The target was a TOBE domain-containing protein from Clostridiaceae.

Target sequence: MKILIDRVINAEEDIFIEFSTDFGVGRAVWNGNRNPETSKEYNVELDITDVLSWGKDVILSKEKQYGITLKEEDVLITGVLEKIYEDGIVDLRFGNSILQLEIEGDDLPMGKYVEVKADSLEVYDANY

Starting binder sequence: MEAYIEVFYENGEIYVRISENASPRLRKWAERQAEKLRKDGDPERFARRLLHKFGVRAEIFNQ

Predicted complex (target, then binder):
């Protein structure tokens, strides 16, 4: 997906960015190959590697549209649970992007909008 | 040849070895995940994520 970097935050071990998308504003660890620059656009992939809990980190969304927003130290992503695989990986549809999540819980609402709370969102280069 | 990844233990910590032909995107992702593996790692989860994202199998070497 395409993002516009609004702010670069150099921390002890990581570089964080605040960024704008067509669906709102997010924050993530920058893992691109180039140094991130404010007011520049990048094509990225989003990733959440933490194991999430249904009913805590992932809940049904009141909104039936894609969204990303900041709330204190967390990033909230609204998307659709599109597919679950035999090994338990789940596809979250977010616009033209898919985030592959690990979600603990039973009876996930496949095909519905959910809100995902992430405290550790990451971005990677979309191409090579 | 396709890229490959090996997961092994050294002094009770988990390390990842990435083949030289891994794409820059695969390498960067795997290196980031390896940092998390050392802290609170589950090699089986790493292997599942790797397979889904890149179609690459990890070989896991037990200590």

All structures were computed, and every effect on binding is a prediction drawn from them, not a measurement.

The first candidate changed Arg25 to Lys in helix 1 of the starting binder, which served as the initial template. The arginine formed a salt bridge with target Glu45. Predicted binding was essentially unchanged, and the template was kept. Lysine preserved the bridge and lay against target Tyr124 and Asp125, while binder Arg32 and Gln33 lost contact with Tyr124. Either positive side chain appeared adequate here.

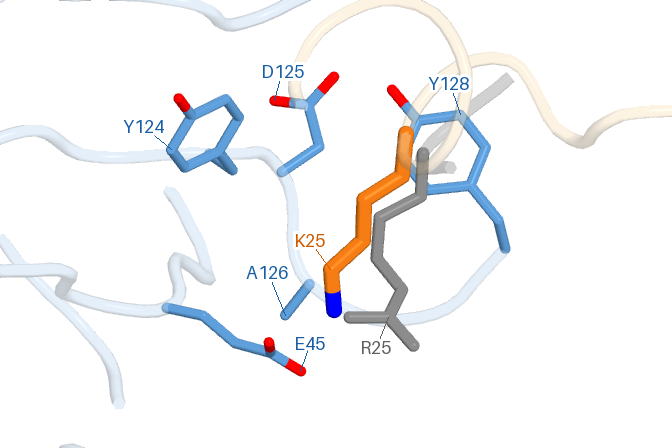
Arg25 to Lys, with the old side chain in gray, the new one in orange and target residues, including Glu45, Tyr124 and Asp125, in blue. In every panel, a dashed line is a polar contact in that particular model; the text goes by what most predictions agree on, which may be fewer bonds.

Arg32 to Lys altered a helix 1 residue that formed salt bridges with target Asp14 and Glu122 and rested against Asn31 and Tyr124. Predicted binding stayed about level, so the mutation was not adopted. Lysine retained only the Asp14 bridge and packing against Glu122, suggesting that a positive charge near these acids sufficed.

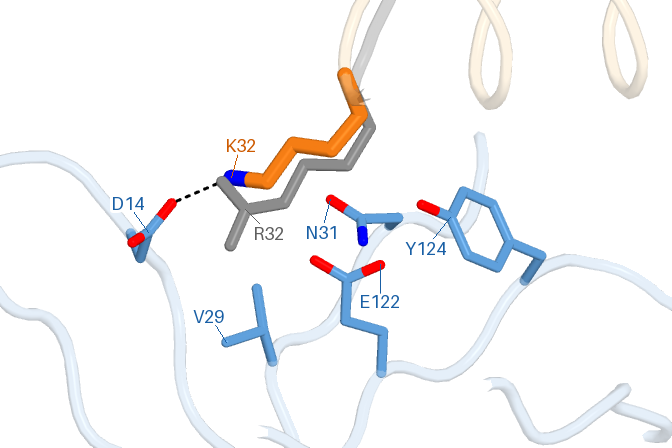
Arg32 to Lys beside target Asp14, Asn31, Glu122 and Tyr124.

In helix 2, His52 to Val replaced a ring that touched target Tyr85, Asp87, Ile89 and Gln100 and hydrogen-bonded to Asp87. This candidate was expected to be a weaker binder and was set aside. It could not be placed reliably on the target, but a short, nonpolar valine would presumably lack both the reach and the hydrogen bonding of histidine.

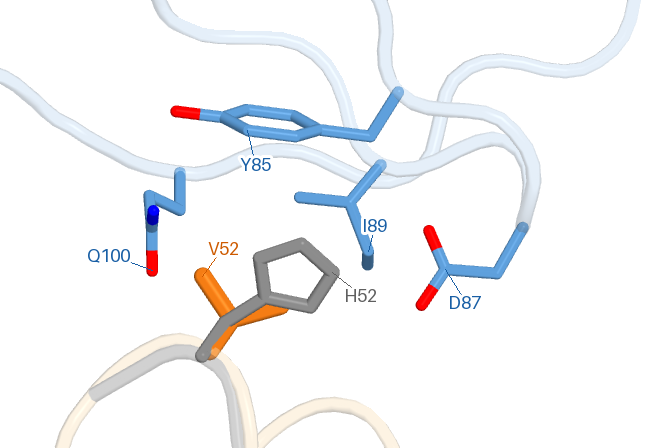
His52 to Val, overlaid on the template's pose, with target Tyr85, Asp87, Ile89 and Gln100.

Arg45 to Glu reversed the charge of a helix 2 residue that lay against target Val51 and formed a salt bridge with Glu102. Predicted binding was reduced, and the template stood. No dependable bound arrangement emerged, possibly because the new carboxylate repelled Glu102.

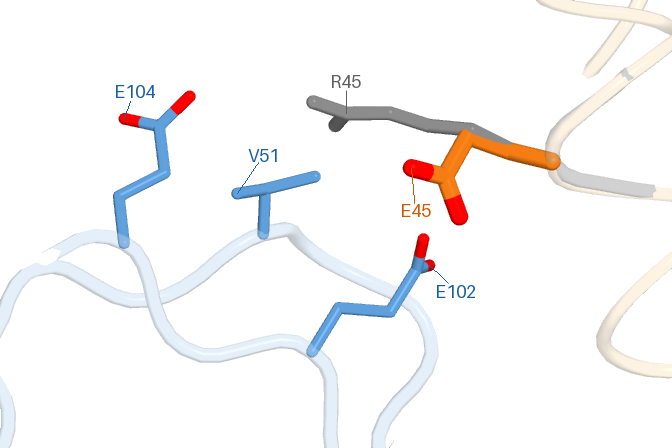
Arg45 to Glu, overlaid on the template's pose, with target Val51, Glu102 and Glu104.

Lys53 to His changed a helix 2 residue that only grazed target Glu45, Asp47 and Gln100. There was no appreciable change in predicted binding, and lysine was retained. Histidine settled against Asp47, while binder Arg49 lost its hydrogen bonds to the target backbone and binder Lys36 exchanged its hydrogen bond with target Thr49 for packing. The gains and losses may have offset each other.

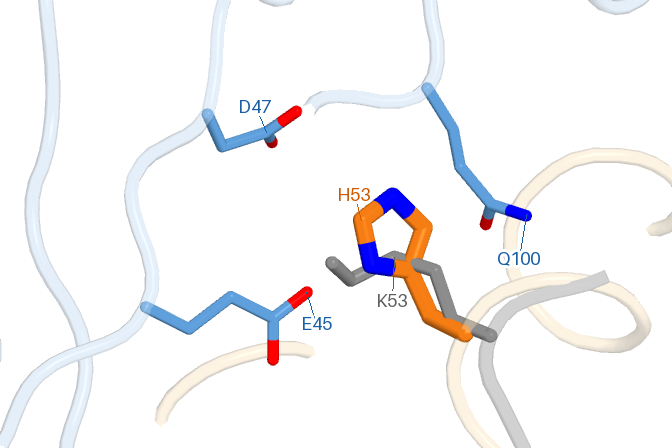
Lys53 to His near target Glu45, Asp47 and Gln100.

Pro24 to Asp involved a helix 1 residue in marginal contact with target Asn33. The mutation was predicted to boost binding, and this candidate became the template. Aspartate remained just as peripheral. Elsewhere, binder Gln33 and His52 gained hydrogen bonds to target Thr49 and Gln100, respectively, and binder Lys28 lost contact with target Asn31. Local contacts did not explain the gain, which may have reflected a subtle shift in how the helices sat.

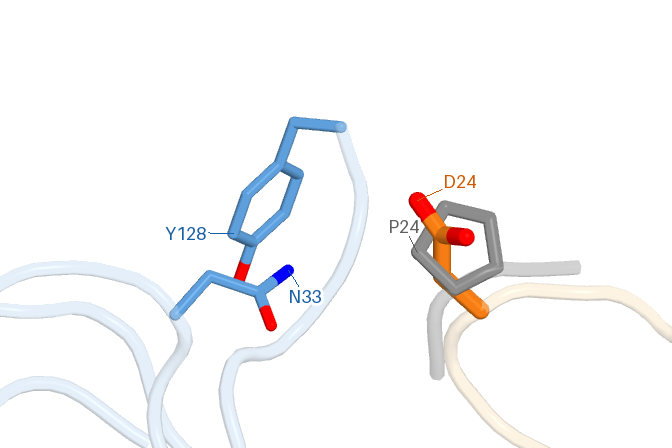
Pro24 to Asp with target Asn33 and Tyr128.

On the new template, Arg45 to Gln replaced a side chain that hydrogen-bonded to the backbone of target Thr49, touched Val51 and paired with Glu102. Predicted binding was much weaker, and the candidate was dropped. Its placement was uncertain. Since glutamine is polar but neutral, the result suggested that this position needed a positive charge, beyond merely avoiding a negative one.

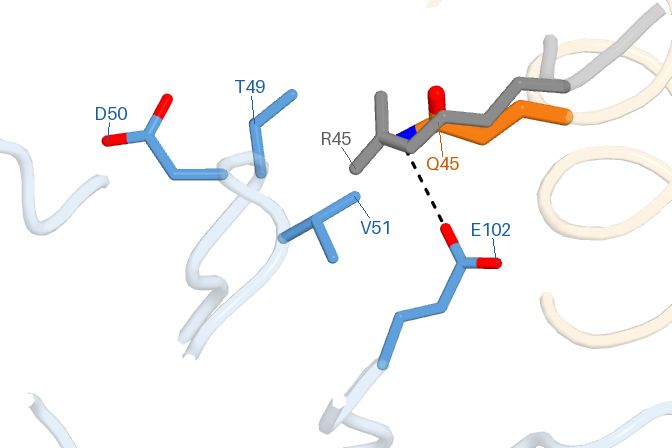
Arg45 to Gln beside target Thr49, Asp50, Val51 and Glu102.

His52 to Phe exchanged one ring for another. The histidine sat against target Tyr85, Asp87 and Ile89, with hydrogen bonds to Asp87 and Gln100. The exchange was predicted to diminish binding greatly and was not kept. Modeling gave no trustworthy complex. Phenylalanine lacks ring nitrogens, so aromatic packing alone probably could not satisfy this partly polar site.

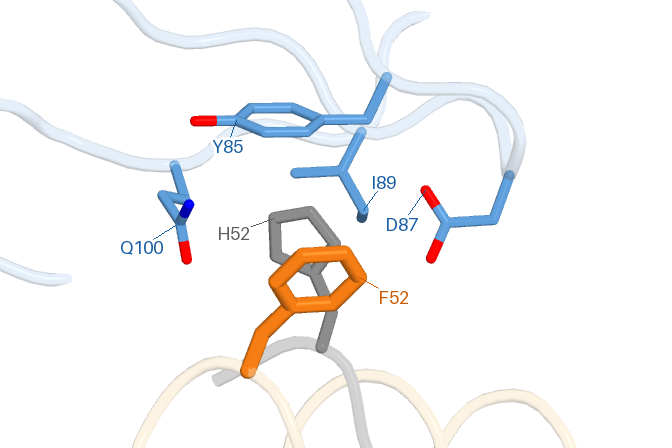
His52 to Phe among target Tyr85, Asp87, Ile89 and Gln100.

The next candidate carried Arg49 to Glu in helix 2. The arginine bridged target Asp47 and Glu102, hydrogen-bonded to the backbone of Ile48, Thr49 and Gln100, and lay against Thr49 and Ile89. Predicted binding was sharply reduced, leaving the template in place. The new contacts could not be assigned, but glutamate would likely be repelled by both acids and could not donate those hydrogen bonds.

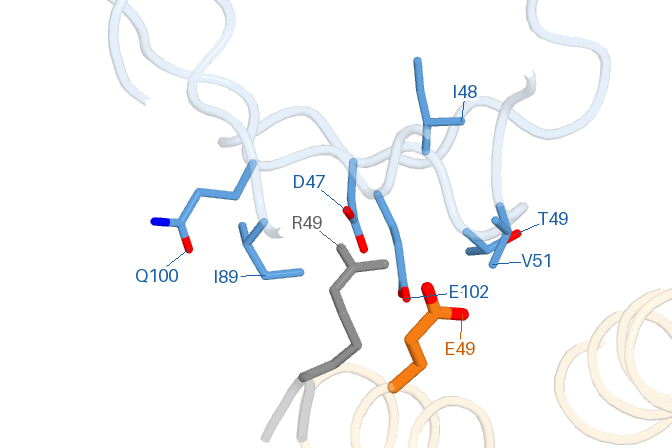
Arg49 to Glu with target Asp47, Ile48, Thr49, Gln100 and Glu102.

Lys28 to Phe altered a helix 1 residue then resting on target Asn33 and Tyr124. The candidate was expected to be a weaker binder and was not carried forward. The ring met target Gly32, Asn33 and Tyr128. Among other shifts, binder Gln33 gained a hydrogen bond to target Asp47, while binder Arg49 lost one to the target Thr49 backbone. The contacts gave no clear explanation, although removing a positive charge near an acidic surface may have contributed.

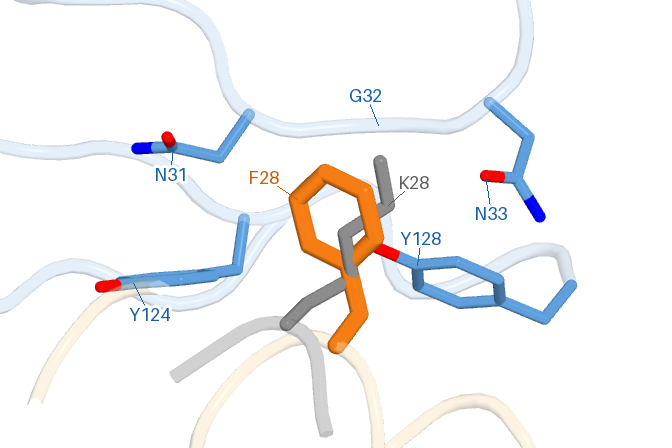
Lys28 to Phe near target Gly32, Asn33, Tyr124 and Tyr128.

In helix 2, Arg48 to Lys changed another salt-bridge partner of target Glu102. Predicted binding was improved, and the mutation joined Asp24 in the template. Lysine kept the bridge, lay against target Asp87 and hydrogen-bonded to its backbone, although binder Arg45 lost its packing against Glu102. The slimmer side chain may have been better able to engage both target residues at once.

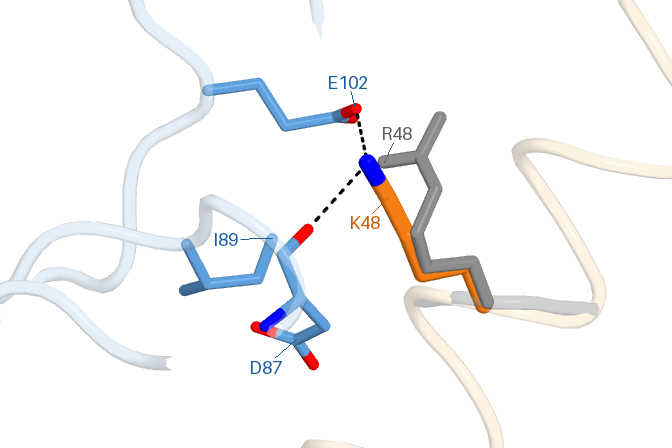
Arg48 to Lys beside target Asp87, Ile89 and Glu102.

Arg49 to Tyr put a phenol ring where arginine paired with target Asp47 and Glu102 and bonded to the backbone of Ile48 and Gln100. Expected to be a far weaker binder, this candidate was discarded. It had no well-defined position on the target. A neutral hydroxyl probably could not replace a charged group that donated hydrogen bonds in several directions.

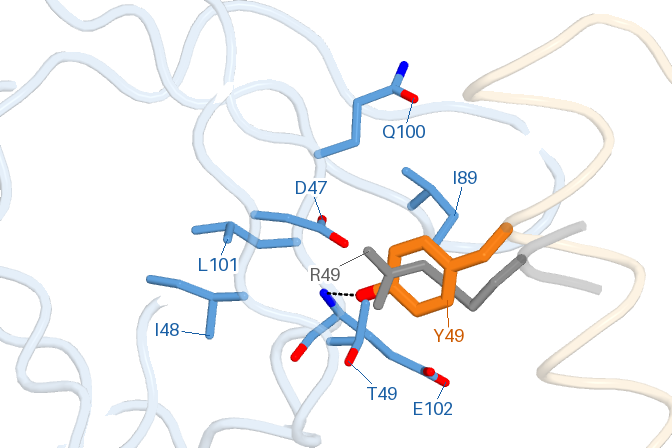
Arg49 to Tyr among target Asp47, Ile48, Gln100 and Glu102.

Trp29 to Tyr changed a helix 1 residue that hydrogen-bonded to target Asp47 and leaned on Tyr124. Predicted binding was stronger, and Tyr29 entered the template alongside Asp24 and Lys48. Tyrosine kept both interactions and added packing against Asp47. Binder Arg32 regained a salt bridge with target Glu122, whereas binder Gln33 lost hydrogen bonds to Glu122 and Tyr124. The smaller ring may have let the helix seat more favorably while still supplying a donor.

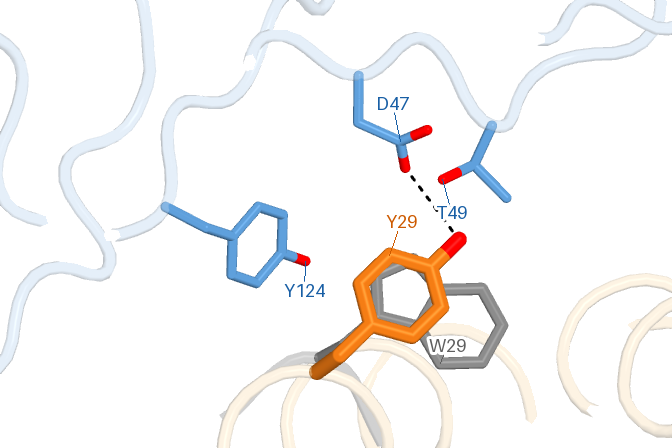
Trp29 to Tyr with target Asp47, Thr49 and Tyr124.

Arg45 to Glu was then repeated on this template, where the arginine contacted target Val51, the Thr49 backbone and the Glu102 carboxylate. Here it was predicted to diminish binding severely and was again rejected. The complex could not be modeled with confidence. As with the earlier mutations at this position, losing the attraction to Glu102 was a likely cause.

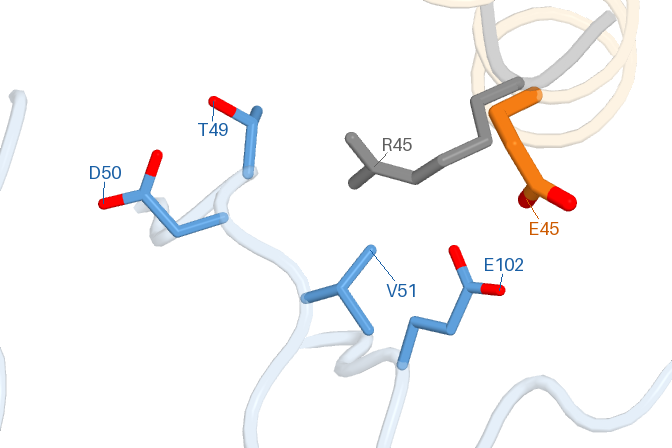
Arg45 to Glu near target Thr49, Asp50, Val51 and Glu102.

Arg25 to Tyr replaced the salt-bridge partner of target Glu45 with an aromatic residue. Predicted binding was weaker, so arginine stayed. The ring lay against target Glu45 and Tyr124 without pairing charges, and target Asp47 lost its hydrogen bond from binder Tyr29 and its salt bridge with binder Lys53. Given that lysine had been tolerated, charge seemed more useful here than added packing.

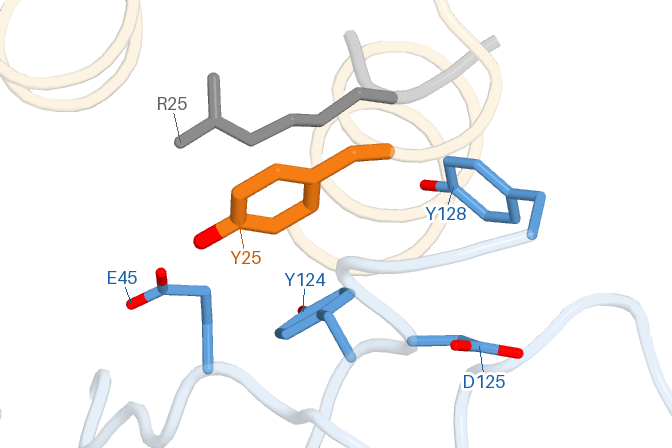
Arg25 to Tyr beside target Glu45, Tyr124, Asp125 and Tyr128.

Arg49 to Phe returned to the residue linking target Asp47, Glu102 and the backbone of Ile48 and Gln100. Predicted binding was greatly reduced, and the template was retained. Phenylalanine touched target Ile89 and Glu102 but made none of the polar interactions, and binder Tyr29 disengaged from Asp47. Together with the glutamate and tyrosine results, this implied that filling the space could not substitute for arginine's charge and hydrogen bonds.

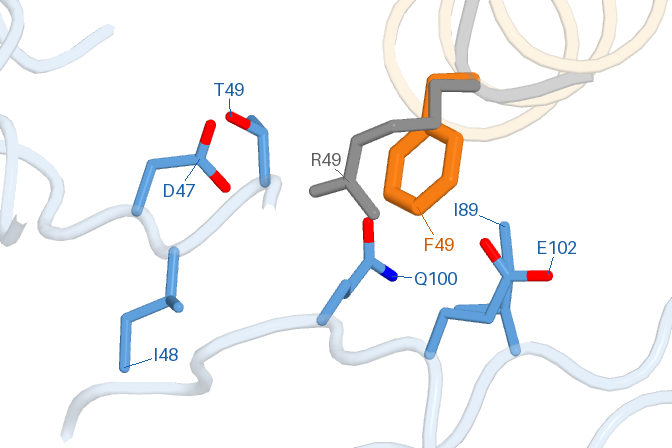
Arg49 to Phe with target Asp47, Ile89, Gln100 and Glu102.

His52 to Asn substituted an amide for the ring that contacted target Tyr85 and Ile89 and hydrogen-bonded to Asp87 and Gln100. The candidate was expected to be a much weaker binder and was not adopted. Asparagine held on to Asp87 and Ile89 but lost Tyr85 and Gln100, and binder Tyr29 again parted from target Asp47. With the valine and phenylalanine results, this suggested that the site favored histidine's combination of ring shape and polarity.

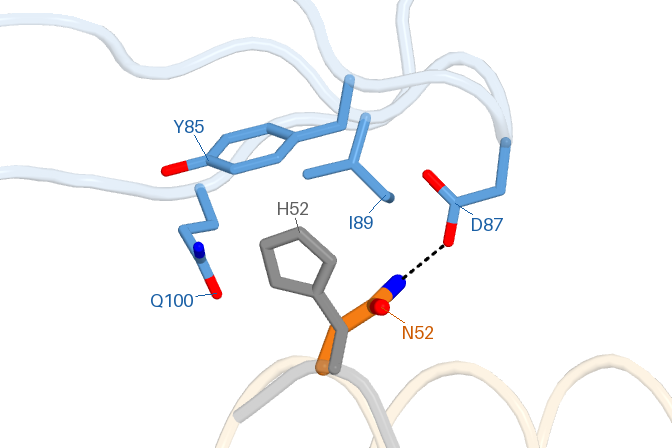
His52 to Asn among target Tyr85, Asp87, Ile89 and Gln100.

Arg32 to Leu placed a hydrophobic side chain where arginine bridged target Asp14 and Glu122 and touched Asn31 and Tyr124. Predicted binding was far weaker, and the mutation was dropped. No reliable binding geometry was obtained. Unlike lysine, leucine offered the acids no opposing charge, which probably explained the difference.

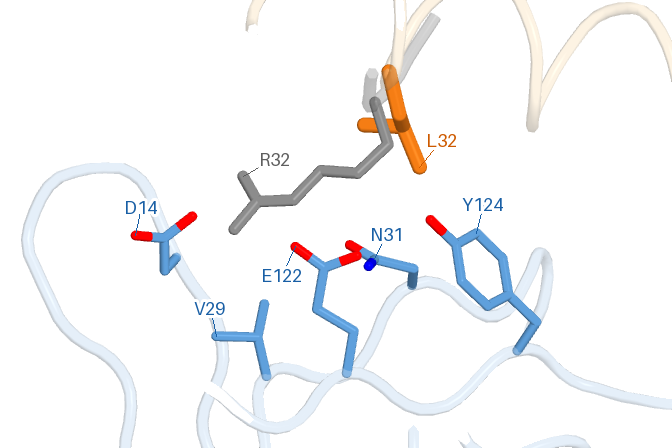
Arg32 to Leu near target Asp14, Asn31, Glu122 and Tyr124.

Lys39 to Asp reversed the charge of a helix 1 residue paired with target Glu13. It was predicted to diminish binding substantially, and lysine was kept. Aspartate made no persistent target contact, binder Tyr29 lost its hold on target Asp47, and binder Lys36 lost its hydrogen bond to target Thr49. Removing the salt bridge may have loosened the helix's attachment more widely.

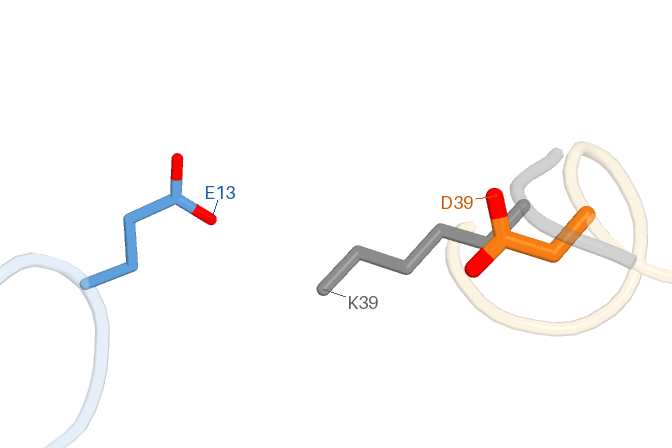
Lys39 to Asp with target Glu13.

The best design combined Pro24 to Asp, Trp29 to Tyr and Arg48 to Lys. It was expected to be a much stronger binder than the starting design, and its interface was modeled with confidence.

Final binder sequence: MEAYIEVFYENGEIYVRISENASDRLRKYAERQAEKLRKDGDPERFAKRLLHKFGVRAEIFNQ

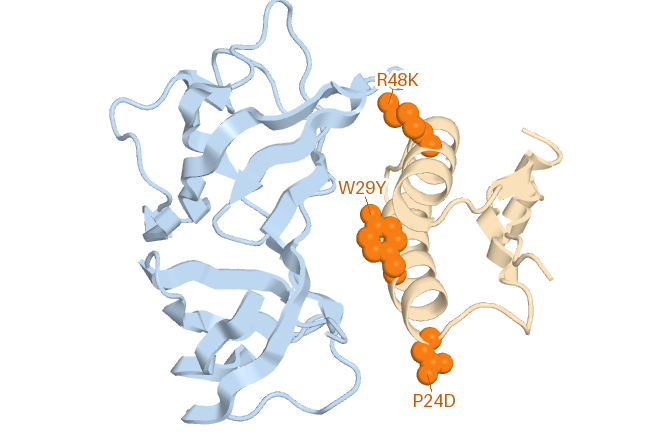
The final complex, with the target in pale blue, the binder in pale orange and the side chains that differ from the start as orange spheres.

Overall, the predictions favored a binder that presented positive charges from both helices to an acidic target surface. In helix 2, they favored Arg49 to link target Asp47, Glu102 and the nearby backbone, with binder Arg45 and Lys48 also engaging Glu102. Binder His52 supplied a polar ring for the target patch of Tyr85, Asp87, Ile89 and Gln100. In helix 1, arginine or lysine served at position 25, facing target Glu45, and at position 32, facing target Asp14 and Glu122, while binder Lys39 paired with target Glu13. Tyrosine was preferred to tryptophan at binder position 29, against target Asp47 and Tyr124, and aspartate to proline at position 24, where there was little direct contact.

The predictions disfavored neutralizing or reversing the charges that formed salt bridges, trading the binder's basic residues for aromatic or aliphatic ones, and replacing His52 with a side chain that offered only part of its shape and hydrogen bonding.